Scientist: The target is an Activator of Hsp90 ATPase homologue 1/2-like C-terminal domain-containing protein from Pedobacter, possibly just one domain of it: MRIEKSVLINTTPDKIWKVFTNPLITRKLGGIYKTDWNPDSFFGWQNLSGIQITYGRLLDYRPGEYLKHELFTGKDMQELSSVISYTTMFKHDHTILYATEELFEELTDAEFGDAVSGWEAALQELKKVAESPSDLKIK

The starting binder is a nanobody, numbered sequentially along its chain: EVQLVESGGGLVQPGGSLRLSCAASGGTIRRSAMGWFRQAPGKEREFVAAINVLSGRTAYADSVKGRFTISADNSKNTAYLQMNSLKPEDTAVYYCAKFDSLYGDDWGQGTLVTVSS

A model of the two together, with the target as the first chain:
């Protein structure tokens, strides 16, 4: 199964990618990515309370262009759940962020619906943070 | 729309026990982390316990470690907080939270726990 989502963001690719990579900005989404940004390193979302939410591995990171990582499942968090990729396409006066999740574990219909809704909400929050020009420095 | 409903709060004597429940609807918990937070009057909300439902990994605040146990039951879409050896300092409104990756958390309305002689 595959989830493909996109969102139009009224800013530059550089600002969008800083939402992923700068923890001071990322925390406005309610967490940070725990990673050293090297291929094969750990890659997972940690909330502001320090709780590790997701467990994964960084596959590819090209600054300003592309991010690809695994998500794990199972009690040991070593089984492949999905592969997520992000890319940006700069247009005339805005940027389109594309997000894809390829699922390798079986989900119930309810769990799949949750994943689709979660993506929609996440991309809207990312858009809001990326479009906030001065709030990123005043906080 | 995710909704979290806490229950099981009440008045208990020091040394007593309570079990809090957090029933989720409009979203599933299996692939989520579930947490409990508390807020005493005049204080900021503080972390109590969390569980990554899928892995079963837990975390606890130092002040509750060894006394409180968080758990989850996927078949009932519900998280629990077993609170033992309760102290007056544990008096607070207890909030359930559901964490799902990149976006904001879902929160319940809270349940009051009062530990008093």
């Amino acid at each position: 199964m595959r989830i493909e989502k996109s969102v139009l963001i009224n800013t530059t690719p550089d600002k969008i990618w800083k939402v992923f990579t700068n923890p001071l900005i990322t925390r406005k989404l309610g967490g940070i990515y725990k990673t050293d940004w090297n291929p094969d390193s750990f890659f997972g979302w940690q909330n502001l309370s320090g709780i590790q939410i997701t467990y994964g591995r960084l596959l590819d990171y090209r600054p300003g262009e592309y991010l690809k990582h695994e998500l794990f499942t199972g009690k040991d968090m070593q089984e492949l759940s999905s592969v997520i990729s992000y890319t940006t396409m700069f247009k005339h006066d805005h940027t389109i962020l594309y997000a894809t999740e390829e699922l390798f574990e079986e989900l119930t219909d309810a769990e799949f619906g949750d994943a689709v809704s979660g993506w929609e909400a996440a991309l809207q929050e990312l858009k809001k943070v990326a479009e906030s020009p001065s709030d990123l420095k005043i906080k | 729309e995710v909704q979290l409903v806490e229950s099981g709060g009440g008045l208990v004597q020091p040394g007593g026990s309570l079990r809090l429940s957090c029933a989720a609807s409009g979203g599933t918990i299996r692939r989520s982390a579930m947490g409990w937070f508390r807020q005493a009057p005049g204080k900021e909300r503080e972390f109590v316990a969390a569980i990554n439902v899928l892995s079963g990994r837990t975390a606890y605040a130092d002040s509750v470690k060894g006394r409180f146990t968080i758990s989850a039951d996927n078949s009932k879409n519900t998280a629990y907080l077993q609170m033992n050896s309760l102290k007056p300092e544990d008096t607070a409104v207890y909030y359930c939270a559901k964490f799902d990756s990149l976006y904001g958390d879902d929160w319940g309305q809270g349940t009051l726990v009062t530990v008093s002689s």

Where does it sit?

Colleague: Every structure and outcome here is computed, with nothing measured at the bench. The binder's CDR1 lies against the target's acidic E105, E111 and D114. CDR2 and nearby framework meet loops carrying the target's I51, I53 and M77, while CDR3 reaches its W45 and the helix around A122. Each round is compared with the parent, the best design so far.

Scientist: What does R31Y do, in CDR1?

Colleague: Predicted binding is sharply reduced. The arginine forms a salt bridge with the target's E105 and rests against L107. Tyrosine cannot supply that charge, which may be the problem, but the variant has no reliable pose to inspect.

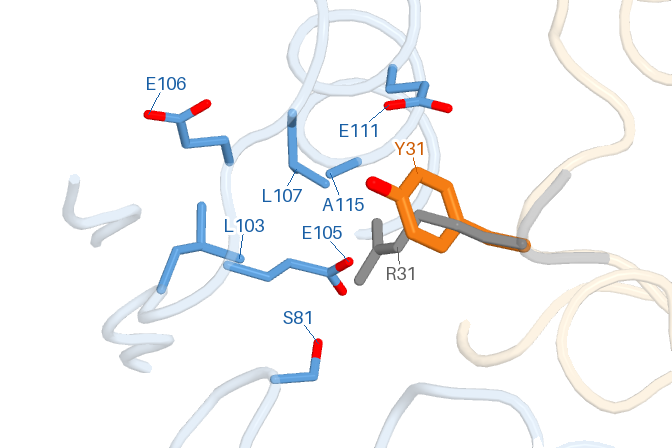
R31Y overlaid on the parent's pose near the target's E105, L107 and E111, with the old side chain gray, the new one orange and target residues blue. In every panel, a dashed line is a polar contact in that particular model; the text follows the consensus of the predictions, so the two can differ.

Scientist: And S101T, in CDR3?

Colleague: Computed binding is essentially unchanged. Serine only grazes the target, whereas threonine, with its extra methyl, settles against the target's T54. Meanwhile the binder's Y103 loses contact with the target's G118. The parent stays.

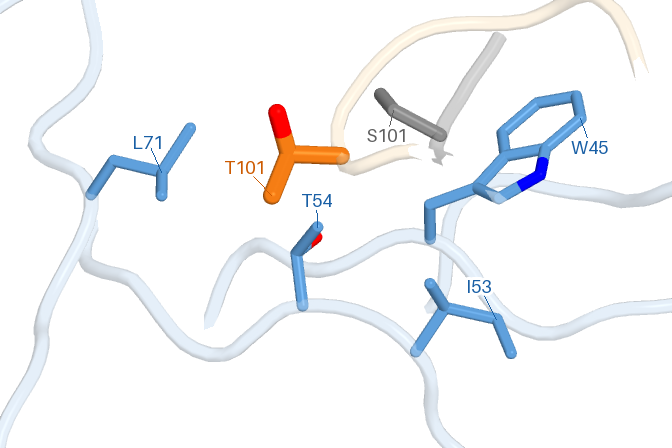
S101T with the target's W45, I53, T54 and L71.

Scientist: What about Y103W, in the same loop?

Colleague: The modelled interface improves, and this becomes the parent. Tyrosine lies along the target's helix at G118, A121 and A122. Tryptophan reaches in among the target's F20, L29, Y33, W45, Y86 and L126, and hydrogen-bonds to the backbone of A122. Burying a larger ring in this hydrophobic pocket probably outweighs the losses elsewhere, including a hydrogen bond from the binder's N52.

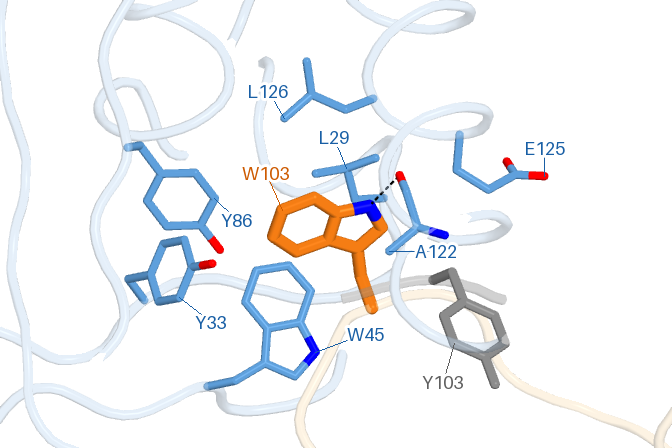
Y103W with the target's L29, Y33, W45, Y86, A122 and L126.

Scientist: How does G26S/D100N fare?

Colleague: Predicted binding holds level, so neither substitution is kept. In CDR1, glycine brushes the target's D114 and serine finds no lasting partner. In CDR3, asparagine skims the target's I53 much as aspartate does.

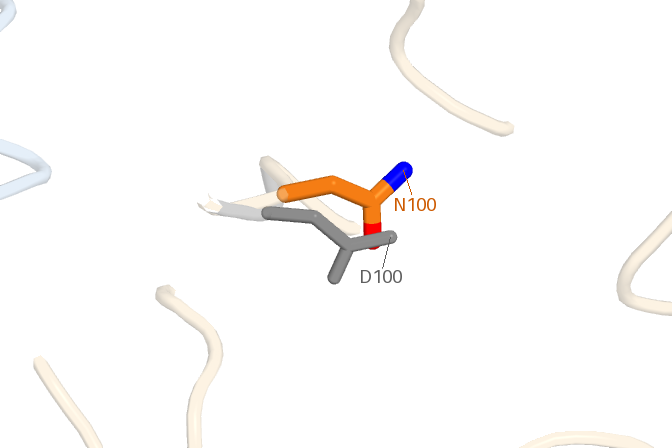
D100N, with no target residue near enough to draw.

Scientist: Next, A33V/N52H?

Colleague: The pair is predicted to stabilize the complex, and both carry forward. Valine in CDR1 presses on the target's I53, which the parent's alanine hardly reaches. Histidine in CDR2 rests on the target's M77, where asparagine makes only glancing contact. Both plausibly fill space beside hydrophobic side chains, though their shares cannot be separated.

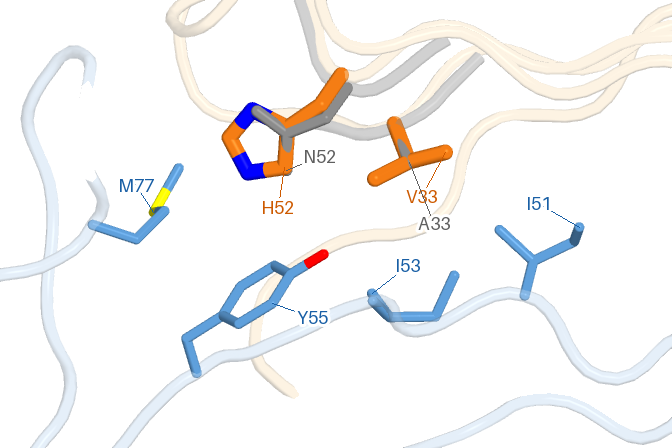
A33V and N52H with the target's I51, I53, Y55 and M77.

Scientist: What happens with T28E/V33A, both in CDR1?

Colleague: Computed binding goes down, and the parent stands. Glutamate keeps position 28's backbone hydrogen bond to the target's D114, but loses threonine's side-chain bond and brings negative charge to an acidic patch. Alanine gives up the snug fit against the target's I53. Either could be responsible.

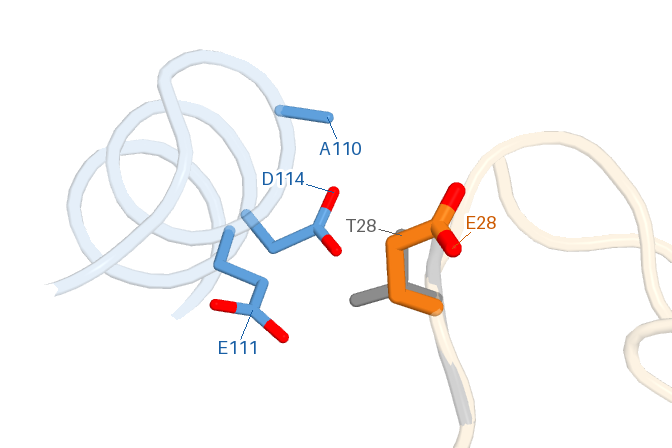
T28E with the target's A110, E111 and D114.

Scientist: And R31V/W103V?

Colleague: That is computed to be strongly unfavorable. The salt bridge to the target's E105 disappears. Valine at 103 touches the target's A122 and E125 but leaves the pocket that tryptophan fills. The whole pose shifts, rearranging how the binder's T28 meets the helix, so the damage is hard to apportion.

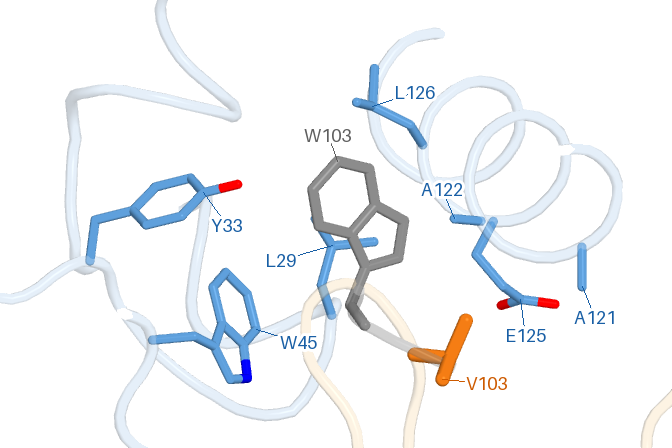
W103V with the target's L29, Y33, W45, A122, E125 and L126.

Scientist: What comes of L54I/D100G/S101T?

Colleague: Predicted binding is improved, giving a new parent. Isoleucine in CDR2 sits against the target's G74, which leucine only brushes. T101 now leans on the target's L71, and the binder's F99 gains the target's N47. Position 100 stays marginal, though glycine may let CDR3 settle differently. S101T alone made no difference earlier, so the gain probably needs at least one of its companions.

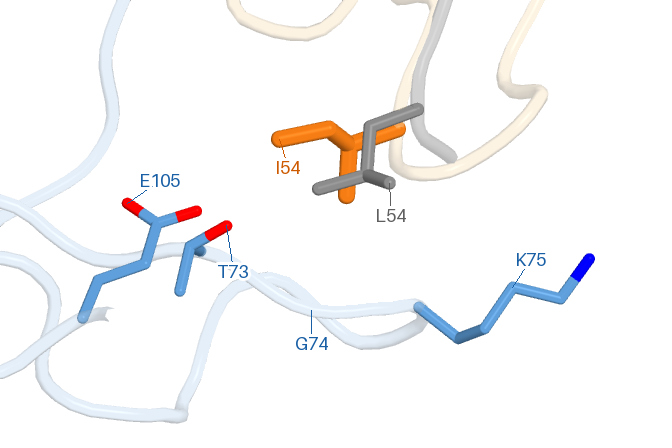
L54I with the target's T73, G74, K75 and E105.

Scientist: How about G104Y, in CDR3?

Colleague: The modelled interface deteriorates, so glycine stays. Glycine just grazes the target's L29, while tyrosine covers its A121, A122 and E125. Across the site, however, the binder's H52 trades the target's M77 for other partners, and its R57 loses a hydrogen bond to the target's Y55. Perhaps the loop needs glycine's flexibility; the added contacts do not explain the decline.

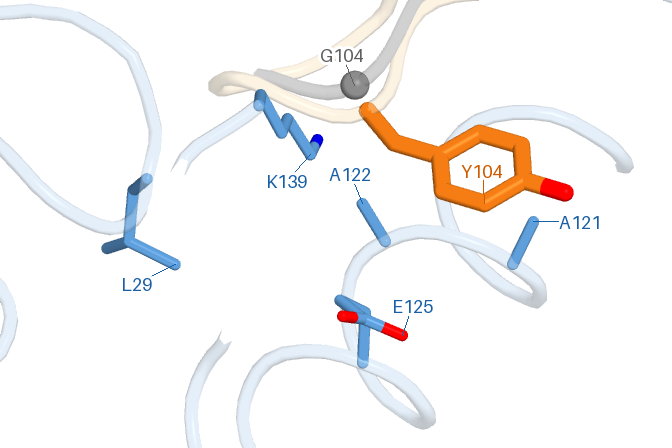
G104Y with the target's L29, A121, A122 and E125.

Scientist: What does T28I/R31A/G100D give?

Colleague: It is predicted to destabilize the complex and is set aside. Isoleucine still lies on the target's helix but has no hydroxyl for D114. Alanine loses arginine's hold on the target's E105 and L107. Aspartate at 100 remains peripheral, and the binder's T101 slips off the target's L71. The missing salt bridge is a likely contributor, given R31Y.

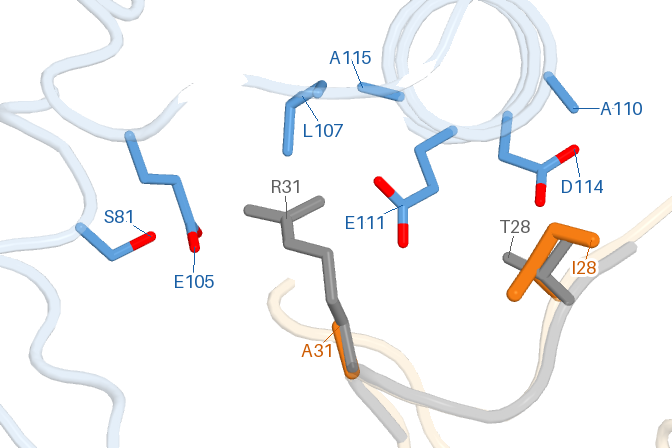
T28I and R31A with the target's E105, L107, A110, E111 and D114.

Scientist: And G26K/S55T/F99L, one in each CDR?

Colleague: Computed binding drops, so the parent remains. Lysine finds no stable partner, and threonine touches the target's K75 and M77 just as serine does. Leucine keeps the target's I53 but loses N47, and the binder's T101 and L102 shed contacts too. A looser CDR3 may be the cost, despite a new salt bridge between the binder's K98 and the target's D114.

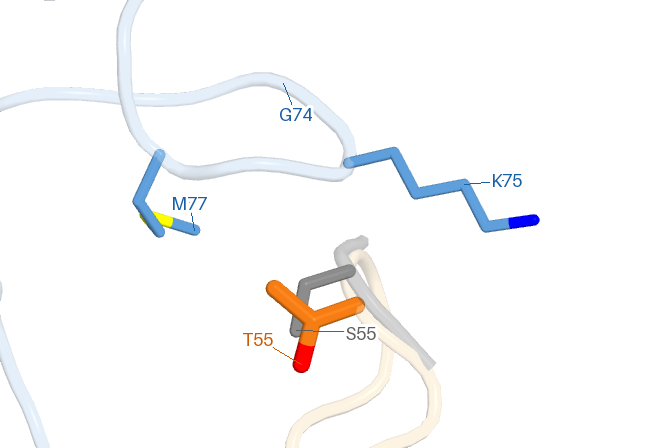
S55T with the target's G74, K75 and M77.

Scientist: What about R31L/W103P?

Colleague: Predicted binding is reduced, and neither is kept. Leucine only skims the target's E105 and L107, with no charge to pair. Proline retains the target's L29 and W45, but loses the rest of the pocket and the hydrogen bond to A122. Both losses could matter.

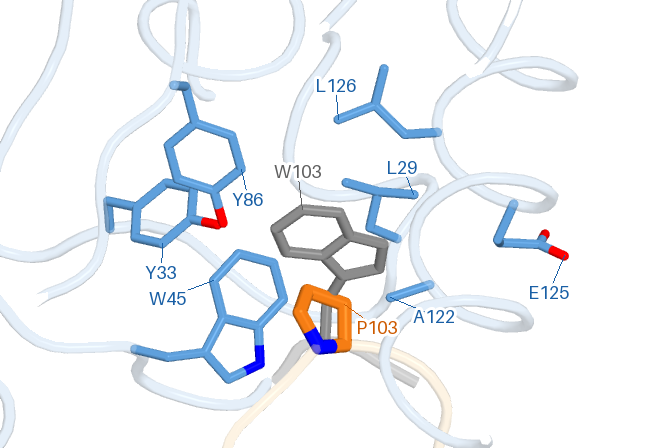
W103P with the target's L29, Y33, W45, Y86, A122 and L126.

Scientist: How does R57S do, in CDR2?

Colleague: The modelled interface is about as good as before, and the parent stays. Arginine hydrogen-bonds to the target's Y55 and D76 backbone and rests on M77; serine does none of this. The binder's H52 moves from the target's M77 to Y55 and the Q52 backbone, which may compensate.

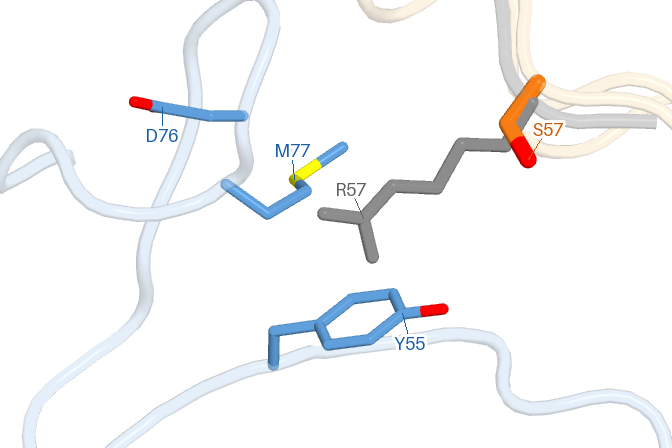
R57S with the target's Y55, D76 and M77.

Scientist: And F99W/G100P, in CDR3?

Colleague: Computed binding barely moves, so these are not adopted. Tryptophan covers the target's N47 and I53 as phenylalanine does, and proline is as peripheral as glycine. That proline is tolerated argues against flexibility at 100 being essential.

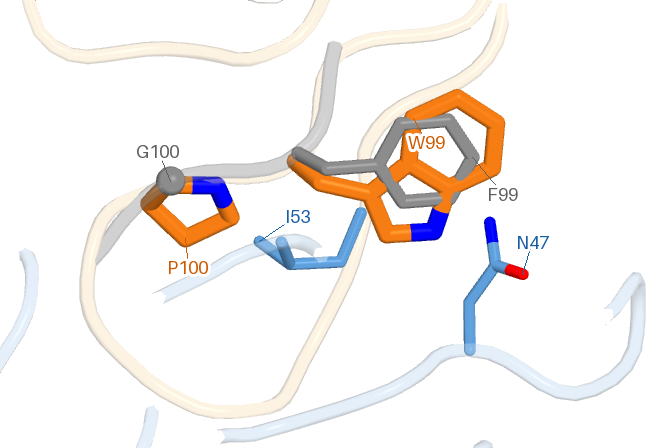
F99W and G100P with the target's N47 and I53.

Scientist: What happens with T28F/F99W/W103V?

Colleague: Predicted binding is roughly unchanged, leaving the parent in place. Phenylalanine spreads over the target's A110, E111 and D114, keeping only the backbone hydrogen bond. W99 preserves the contacts of F99. Valine holds the target's L29, W45 and A122 but gives up the rest of the pocket. The new rings may offset that loss, though the contacts leave this uncertain. It also suggests R31V mattered in the steep fall with R31V/W103V.

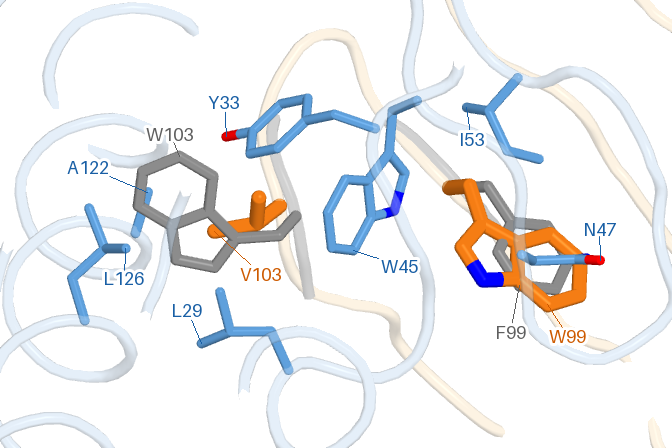
F99W and W103V with the target's L29, W45, N47, I53 and A122.

Scientist: And G26S/G27H/G100V?

Colleague: The combination is computed to be unfavorable and is dropped. Serine grazes the target's D114 as glycine does, while histidine leans on it and the binder's T28 rests against it less. Valine adds no firm contact, and the binder's F99 loses the target's N47. Replacing three glycines may strain the loops, but no single cause stands out.

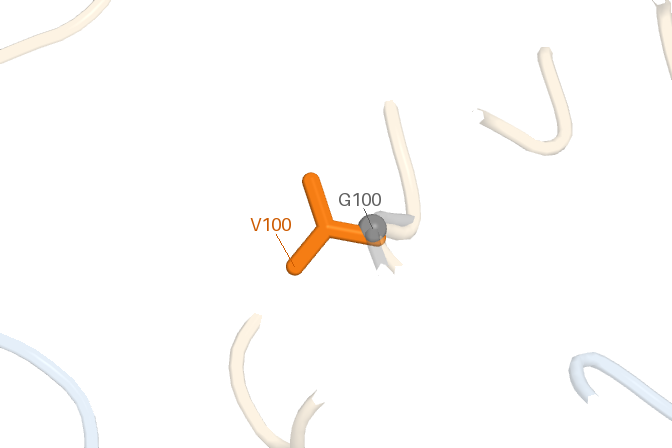
G100V, with no target residue close enough to show.

Scientist: Which design is best overall?

Colleague: The one carrying A33V/N52H/L54I/D100G/S101T/Y103W. Its predicted binding is greatly improved over the start, and its interface is modelled with confidence: EVQLVESGGGLVQPGGSLRLSCAASGGTIRRSVMGWFRQAPGKEREFVAAIHVISGRTAYADSVKGRFTISADNSKNTAYLQMNSLKPEDTAVYYCAKFGTLWGDDWGQGTLVTVSS

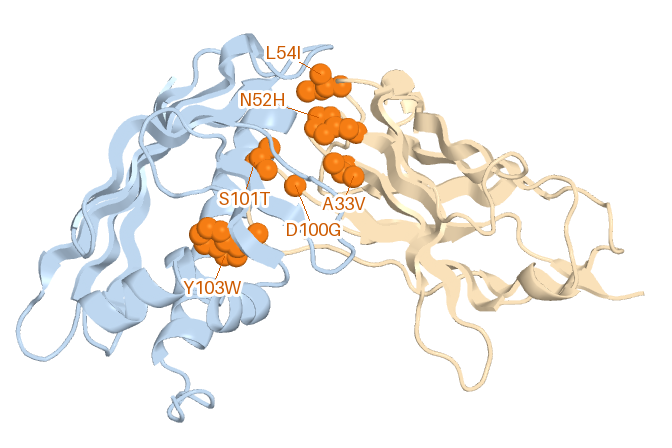
The final complex, with the target pale blue, the binder pale orange and side chains that differ from the start as orange spheres.

Scientist: So what does this target want from a binder?

Colleague: The predictions favor positive charge facing its acidic E105 and E111, supplied by the binder's R30 and R31. Every variant lacking R31 fares worse, while R30 is untested. They also favor tryptophan at 103 for the target's hydrophobic pocket, although valine is tolerated there in one combination. The binder's T28 suits the target's D114, but its backbone hydrogen bond is more constant than its side-chain one.

Between those anchors, the favored designs fit closely: the binder's V33 and an aromatic at 99 on the target's I53, H52 on M77, I54 on G74 and T101 on L71. That support comes from combined substitutions. The binder's R57 appears replaceable.

The predictions argue against removing R31 or putting tyrosine at 104 and, less firmly, against an acid at 28 or leucine at 99. Extra contacts alone do not ensure better computed binding.